Biochemist: The target is a type II toxin-antitoxin system RelE/ParE family toxin from Pseudonocardiaceae, possibly one domain of it: MRQPIWRYYEAPGGGQTAAREIAKELGGDVRLVAKLAGLQDRITSGETLPRDCTPLGDGLVEARLSVQRNEWRLFYAVREDGLVLLALCFAAKKSQTIPRMIKQARKRLAEWDRRV

The starting nanobody, numbered sequentially, is: EVQLVESGGGVVQPGGSLRLSCAASGSISRGYVMAWYRQAPGKQRELVALIRPDGFTISADSVKGRFTISRVNAKDTVYLQMNSLRPEDTALYYCYMAYVRGDRDFGYWGQGTLVTVSS

Modelled complex:
């Protein structure tokens, strides 16, 4: 019934954060930020488009943002019985390989899951 | 369409504070991003801060720690709390709304509200 809410991964002690990665990659370009927000809204409402998302198992999902010649990936996980969409990492495809992003997302998700 | 009305601008001494408001009305879509831009004379318009529907914000380095953007979704209103104002913050401040519906991007500008920081 309730729509899930987005939360953004922060390492203990305030290190590497998904929100900081988004700010770095999109540079405060409001139109690009709005496109990402639109993707996140479609995920929240269950109205994803065919190329928006690929499930990766164990609740981890790869979401794609493509604008002109630029591509980014948002890796997120569904948690708290579907009430939370946890943004784990965000990177430009040209800056990191997909396997490396997945490895980082899984590492961050494991750390988050150990919190009580 | 969407109309944006800014208010709260004025003249203030260095070190002072102002709170800007931007109220949106009209055919407003869900999931919009709200932003404040500013333009000083002879300069290009620059992003000051933005806020997403989920409360995530991005601010320009020049205003971090001094300006706070916030929103009240029930009122379709965004605020910019400006503290520790400096003469270089003098500018015309504009509200901007952006959203995506389907494949289409939408963007709307307000008329601006003037902020003057002078001794």
């Amino acid at each position: 019934m309730r729509q899930p809410i987005w939360r953004y991964y922060e390492a203990p002690g305030g290190g590497q954060t998904a929100a900081r990665e988004i700010a770095k990659e999109l540079g405060g370009d409001v139109r690009l930020v709005a496109k990402l927000a639109g993707l996140q809204d479609r995920i929240t409402s269950g109205e994803t488009l065919p190329r928006d998302c690929t499930p990766l198992g164990d609740g981890l999902v790869e979401a794609r943002l493509s604008v002109q010649r630029n591509e980014w990936r948002l890796f997120y996980a569904v948690r708290e019985d579907g009430l939370v969409l946890l943004a784990l990492c965000f990177a430009a495809k040209k800056s990191q390989t997909i396997p490396r992003m997945i490895k980082q997302a899984r590492k961050r998700l494991a750390e988050w899951d150990r919190r009580v | 369409e969407v109309q944006l009305v800014e208010s709260g601008g004025g003249v203030v001494q260095p070190g002072g504070s102002l709170r800007l408001s931007c109220a949106a009305s009209g055919s407003i879509s869900r999931g919009y991003v709200m932003a404040w831009y500013r333009q000083a004379p002879g300069k290009q318009r620059e992003l000051v801060a933005l806020i997403r529907p989920d409360g995530f914000t991005i601010s320009a380095d020049s205003v971090k720690g001094r300006f706070t953007i916030s929103r009240v979704n029930a009122k379709d209103t965004v605020y910019l709390q400006m503290n520790s104002l400096r003469p270089e913050d003098t500018a015309l401040y504009y509200c901007y709304m952006a959203y995506v519906r389907g494949d289409r991007d939408f963007g709307y500008w307000g008329q601006g509200t003037l902020v003057t920081v002078s001794s």

Structural biologist: Every structure here, and every gain, loss or tie, is computed rather than measured.

Biochemist: What does Asp54Trp in the binder's CDR2 do?

Structural biologist: It is predicted to be deleterious. Asp54 lies against target Tyr8 and hydrogen-bonds to it. Tryptophan rests on target Trp6 and Gln40 instead, and the added surface apparently cannot repay the lost bond.

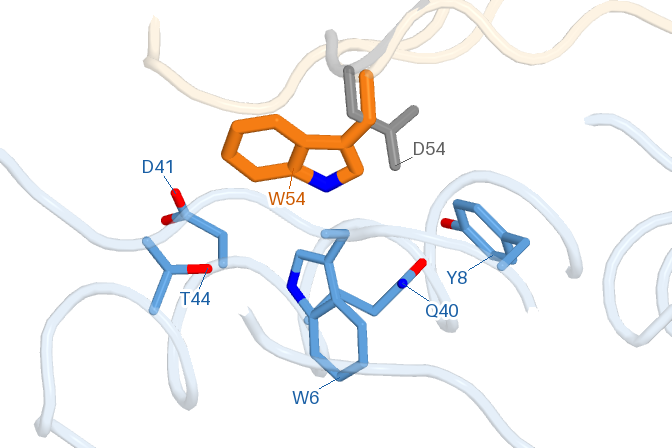
Asp54Trp near target Trp6, Tyr8 and Gln40, with the old side chain gray, the new one orange and target residues blue. Only one of the repeated predictions is pictured each time, with dashes for its possible hydrogen bonds; the text follows the consensus of the predictions, so the two can differ.

Biochemist: And Leu50Glu with Ile58Asn, both in CDR2?

Structural biologist: Computed binding goes down sharply, and no reliable complex emerges. Leu50 covers target Val30 and Val33, while Ile58 meets target Ala23. Polar groups probably suit these greasy helical surfaces poorly, though either change could be responsible.

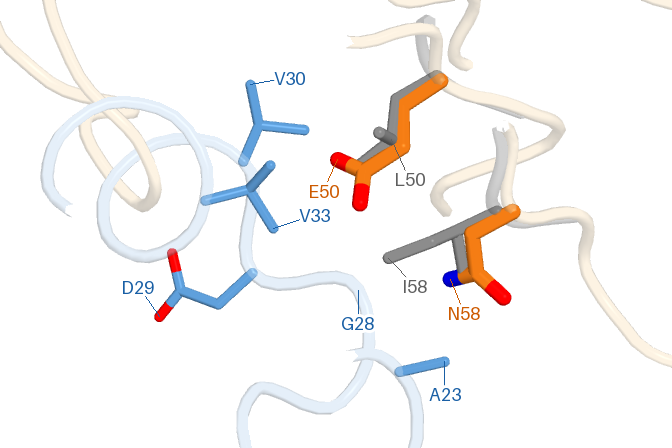
Leu50Glu and Ile58Asn laid onto the earlier pose, near target Ala23, Val30 and Val33.

Biochemist: How about Leu50Pro with Tyr96Phe in CDR3?

Structural biologist: The pair is computed to be unfavorable. Proline gives up leucine's hold on the target valines and only grazes target Leu26. Phenylalanine reaches both valines but lacks the hydroxyl that bonds Tyr96 to target Arg31. The binder also shifts, breaking its Arg30 salt bridge to target Asp41.

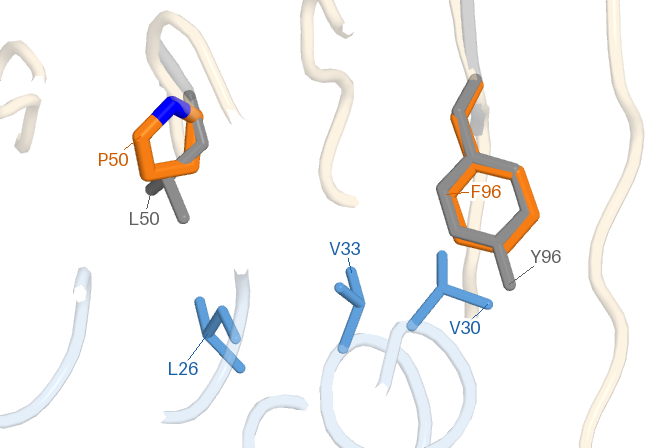
Leu50Pro and Tyr96Phe near target Leu26, Val30 and Val33, with the old binder laid onto the new pose.

Biochemist: What if position 54 gets smaller, with Asp54Ala?

Structural biologist: That is expected to hurt badly, and the binder's placement becomes uncertain. A methyl group cannot hydrogen-bond to target Tyr8, which again suggests that this bond matters.

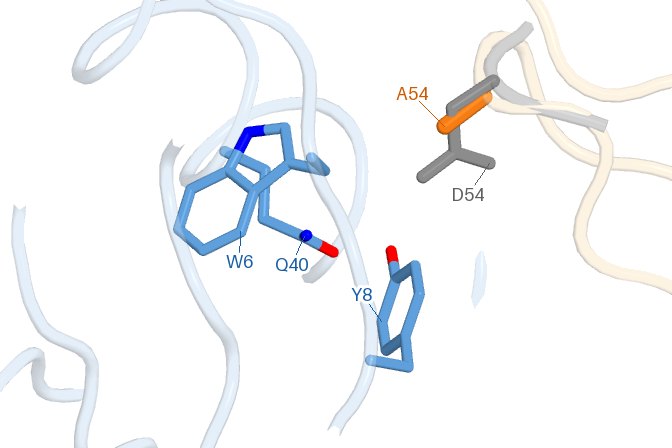
Asp54Ala laid onto the earlier pose, near target Trp6, Tyr8 and Gln40.

Biochemist: What about reversing a CDR2 charge with Arg52Glu?

Structural biologist: It is predicted to be strongly deleterious, with no dependable pose. Arg52 hydrogen-bonds to target Tyr8 and Gln40 while lying across target Val33 and Ala37. The shorter glutamate may bury its charge against that nonpolar patch.

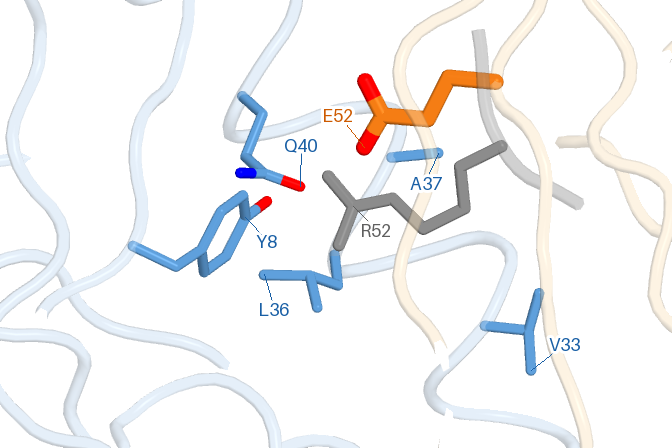
Arg52Glu near target Tyr8, Val33, Ala37 and Gln40.

Biochemist: And Val33Lys in CDR1 with Tyr99Thr in CDR3?

Structural biologist: Computed binding drops steeply, leaving no trustworthy arrangement. Binder Val33 nestles against the target's own Val33 and Ala34, whereas Tyr99 only brushes that alanine. Crowding a charged lysine in there is the likelier problem, but the changes are not separated.

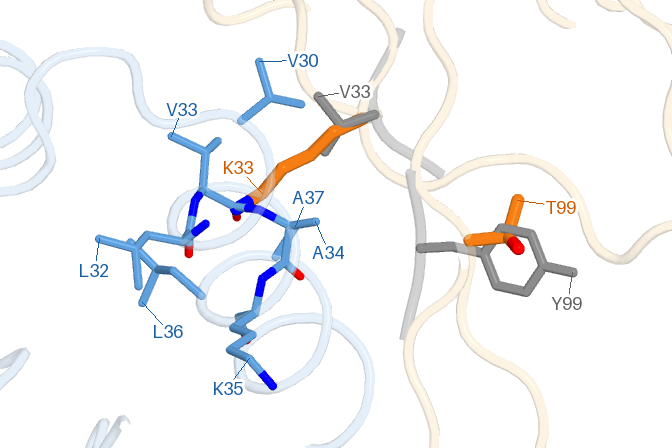
Val33Lys and Tyr99Thr laid onto the earlier pose, near target Val33 and Ala34.

Biochemist: What happens with Gly31Pro in CDR1?

Structural biologist: It is predicted to be neutral, so the starting design remains the incumbent. Glycine skims target Ala37. Proline leans on target Asp41, and binder Val100 picks up target Ala34, but binder Arg30 loses its salt bridge. These may roughly cancel.

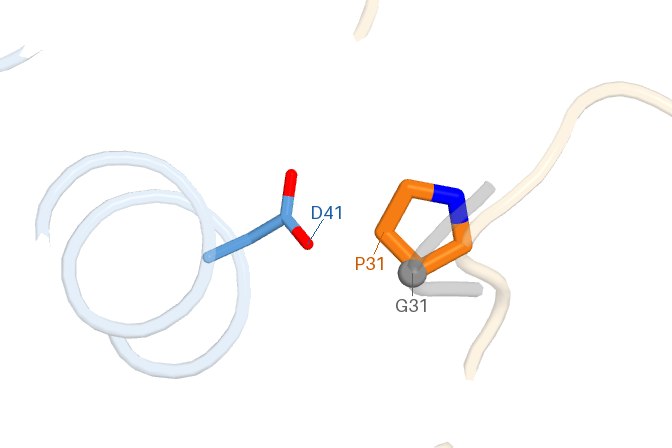
Gly31Pro beside target Asp41.

Biochemist: How does Asp54Leu with Tyr96Ile fare?

Structural biologist: It is computed to be highly unfavorable, and the docking is unresolved. Neither side chain can form its predecessor's hydrogen bond, to target Tyr8 and Arg31 respectively. The result fits the other position 54 changes, although isoleucine may contribute.

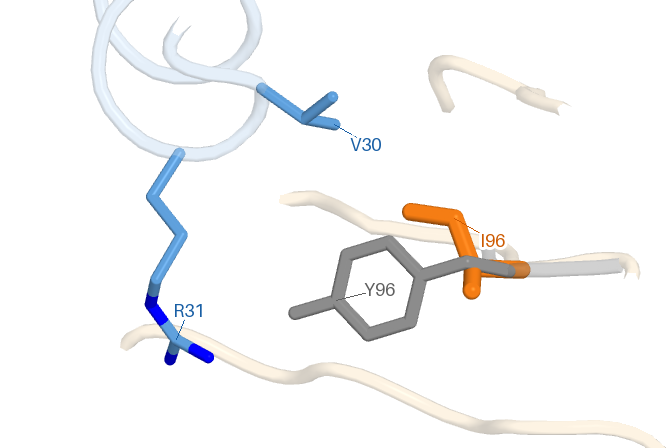
Tyr96Ile laid onto the earlier pose, near target Val30 and Arg31.

Biochemist: And Leu50Asn with Ala98Pro in CDR3?

Structural biologist: Together they are expected to hurt greatly, with no credible pose. Asparagine puts a polar amide where leucine covers the target valines. Ala98 lightly touches target Val30 and Ala34, and proline could distort the backbone there.

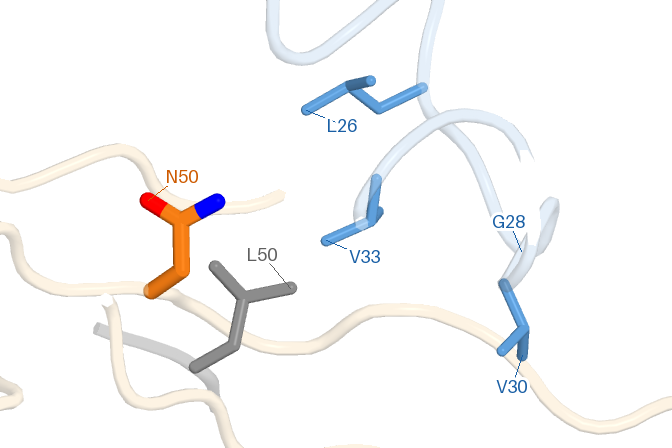
Leu50Asn near target Leu26, Gly28, Val30 and Val33.

Biochemist: What about Tyr99Phe with Gly107Asp, both in CDR3?

Structural biologist: Computed binding goes up, and this design becomes the incumbent. Phenylalanine grazes target Ala34 just as tyrosine does. Gly107 has no lasting contact, but aspartate forms a salt bridge with target Arg31, and binder Pro53 settles against target Ala37. The charge pair is a plausible cause, though neither change is tested alone.

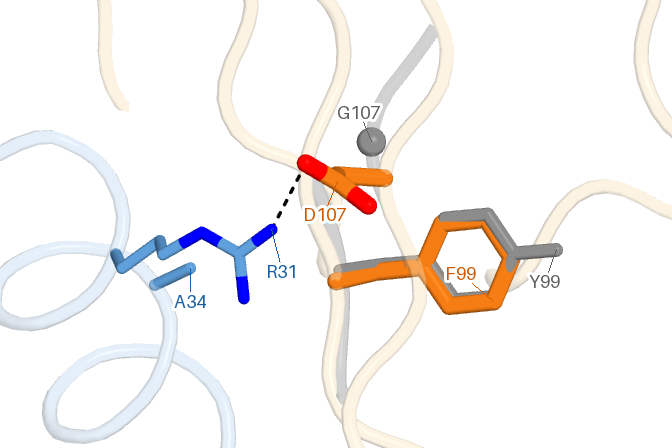
Tyr99Phe and Gly107Asp near target Arg31 and Ala34.

Biochemist: On that background, what does Asp54Gly do?

Structural biologist: It is predicted to be severely deleterious, and the binder finds no convincing placement. Glycine leaves nothing to bond with target Tyr8 and may also loosen the loop.

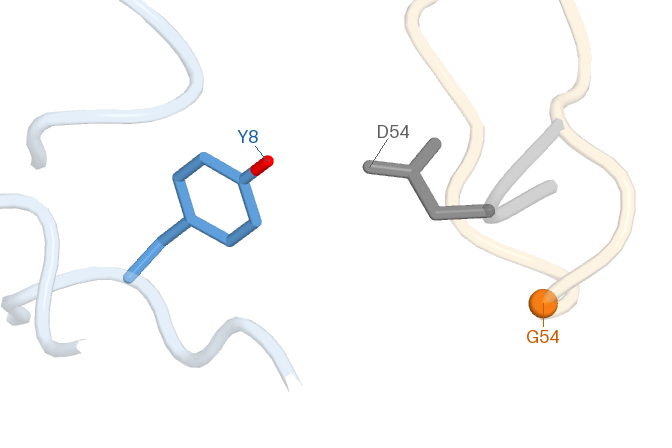
Asp54Gly beside target Tyr8.

Biochemist: And Arg30Lys in CDR1?

Structural biologist: Computed binding falls a long way. In the incumbent, Arg30 only just reaches target Asp41, and lysine keeps no stable contact. Binder Leu50 also loses target Gly28, and Pro53 loses target Ala37. Arginine's reach may matter, but such modest losses hardly explain the size of the drop.

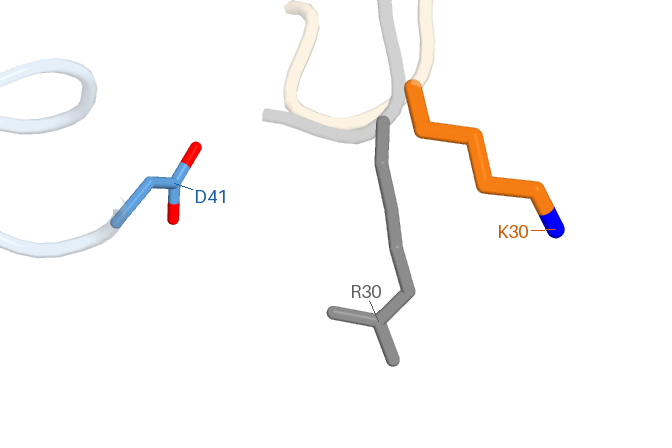
Arg30Lys beside target Asp41.

Biochemist: What comes of Ala98Gly?

Structural biologist: It is expected to hurt considerably. Without the methyl group, the light touch on target Val30 disappears and only that on target Ala34 remains. The binder shifts, its Val33 leaves target Val30, and its Lys64 approaches the like-charged target Arg20. Alanine may brace the loop more than its contacts suggest.

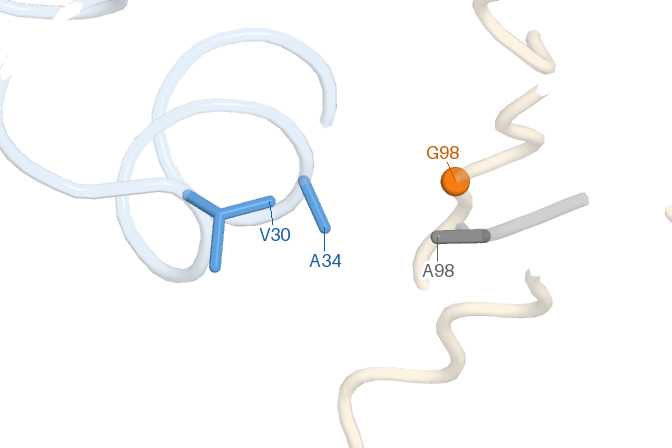
Ala98Gly near target Val30 and Ala34.

Biochemist: How about Arg52Met?

Structural biologist: That is predicted to be beneficial, and it joins the incumbent. Arginine's hydrogen bonds to target Tyr8 and Gln40 go, but methionine keeps target Val33 and adds Leu36 and Ala37. Taken with the glutamate result, this suggests a site that rewards a long nonpolar chain more than polar bonding.

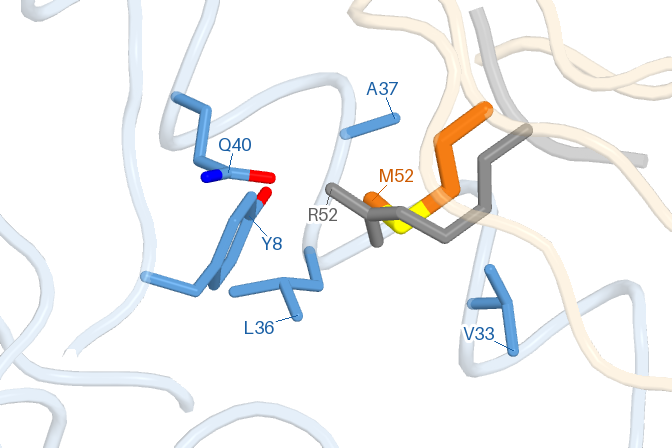
Arg52Met among target Tyr8, Val33, Leu36, Ala37 and Gln40.

Biochemist: And Tyr96Arg?

Structural biologist: The change is computed to be neutral and is not kept. Arginine lies against target Val30, as tyrosine does, but brings positive charge near target Arg31. Binder Val33, Ala35 and Leu47 also lose target Val30. The contacts do not explain why this is tolerated.

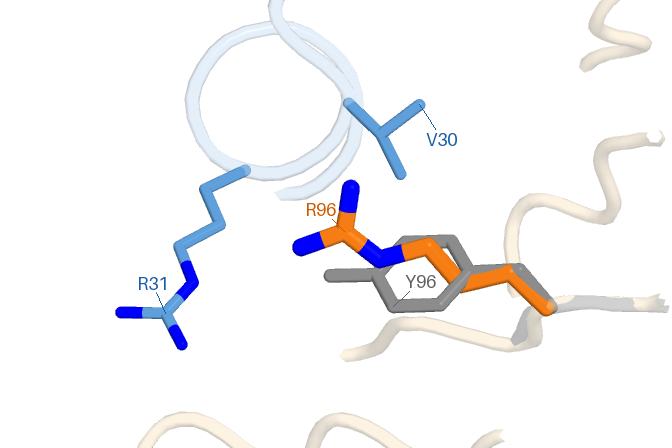
Tyr96Arg near target Val30 and Arg31.

Biochemist: What does Val33Leu do in the binder?

Structural biologist: It is computed to be very unfavorable. Valine fits against target Val30, Val33 and Ala34. Leucine retains target Val33 and reaches Ala37, but the pose moves, pulling framework Leu47 and CDR1 Ala35 off target Val30. A new salt bridge from binder Asp61 to target Arg20 does not compensate. The space seems too tight for a longer side chain.

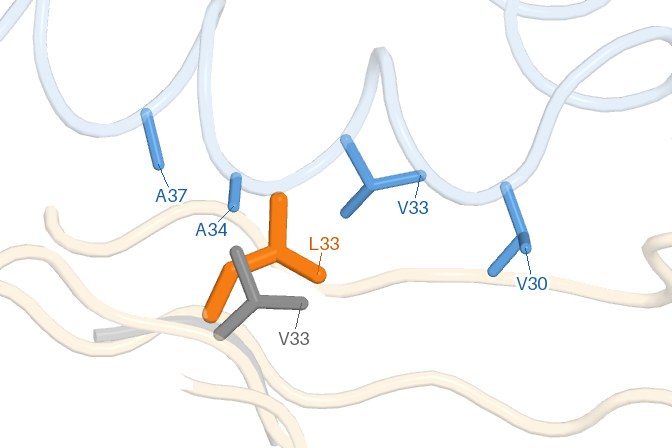
Val33Leu near target Val30, Val33, Ala34 and Ala37.

Biochemist: And Phe56Leu in CDR2?

Structural biologist: It is expected to help, and is carried forward. Phenylalanine contacts target Tyr8, Ala19 and Ile22, while leucine keeps only Tyr8 and Ala19. The smaller side chain may fit more comfortably between strand and helix, but the contacts alone do not account for the gain.

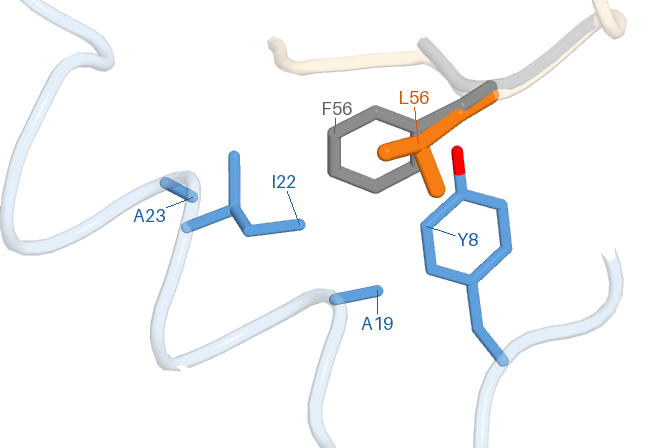
Phe56Leu near target Tyr8, Ala19, Ile22 and Ala23.

Biochemist: Which design is best overall?

Structural biologist: The one combining Arg52Met, Phe56Leu, Tyr99Phe and Gly107Asp. Its predicted binding is far better than the starting design's, and its interface is modelled with confidence.

Its sequence is: EVQLVESGGGVVQPGGSLRLSCAASGSISRGYVMAWYRQAPGKQRELVALIMPDGLTISADSVKGRFTISRVNAKDTVYLQMNSLRPEDTALYYCYMAFVRGDRDFDYWGQGTLVTVSS

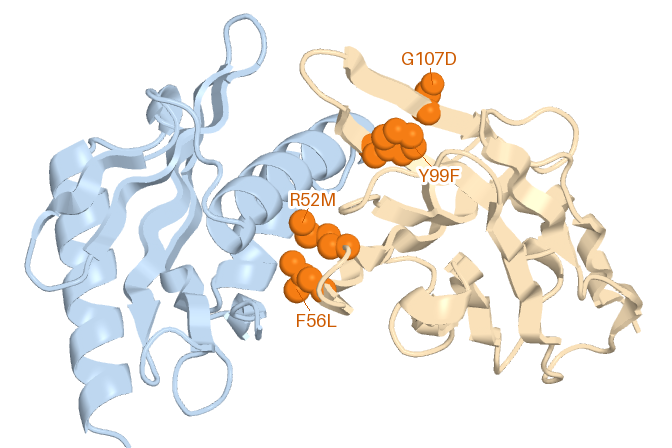
The whole final complex, with the target pale blue, the binder pale orange and side chains that differ from the start as orange spheres.

Biochemist: So what does this target want from a binder?

Structural biologist: The predictions favor close nonpolar cover over the helix bearing target Val30, Val33, Ala34, Leu36 and Ala37. The binder supplies it through a compact Val33, Leu50 and a flexible Met52, supported by Ala35, Tyr37, Leu47, Pro53 and Tyr96, with Ala98 kept nearby. Binder Leu56 and Ile58 extend the cover to target Ala19 and Ala23.

Around that core, they favor binder Asp54 hydrogen-bonded to target Tyr8, binder Arg30 paired with target Asp41 and Glu47, and binder Asp105 paired with target Lys35. Binder Asp107 arrives with a predicted gain, though its bridge to target Arg31 is not evident in the final model.

They argue against replacing Asp54, swapping Arg30 for lysine, enlarging binder Val33, trimming Ala98 or putting an acid at position 52. Polar residues or proline at position 50 also look risky, although that evidence comes only from paired changes.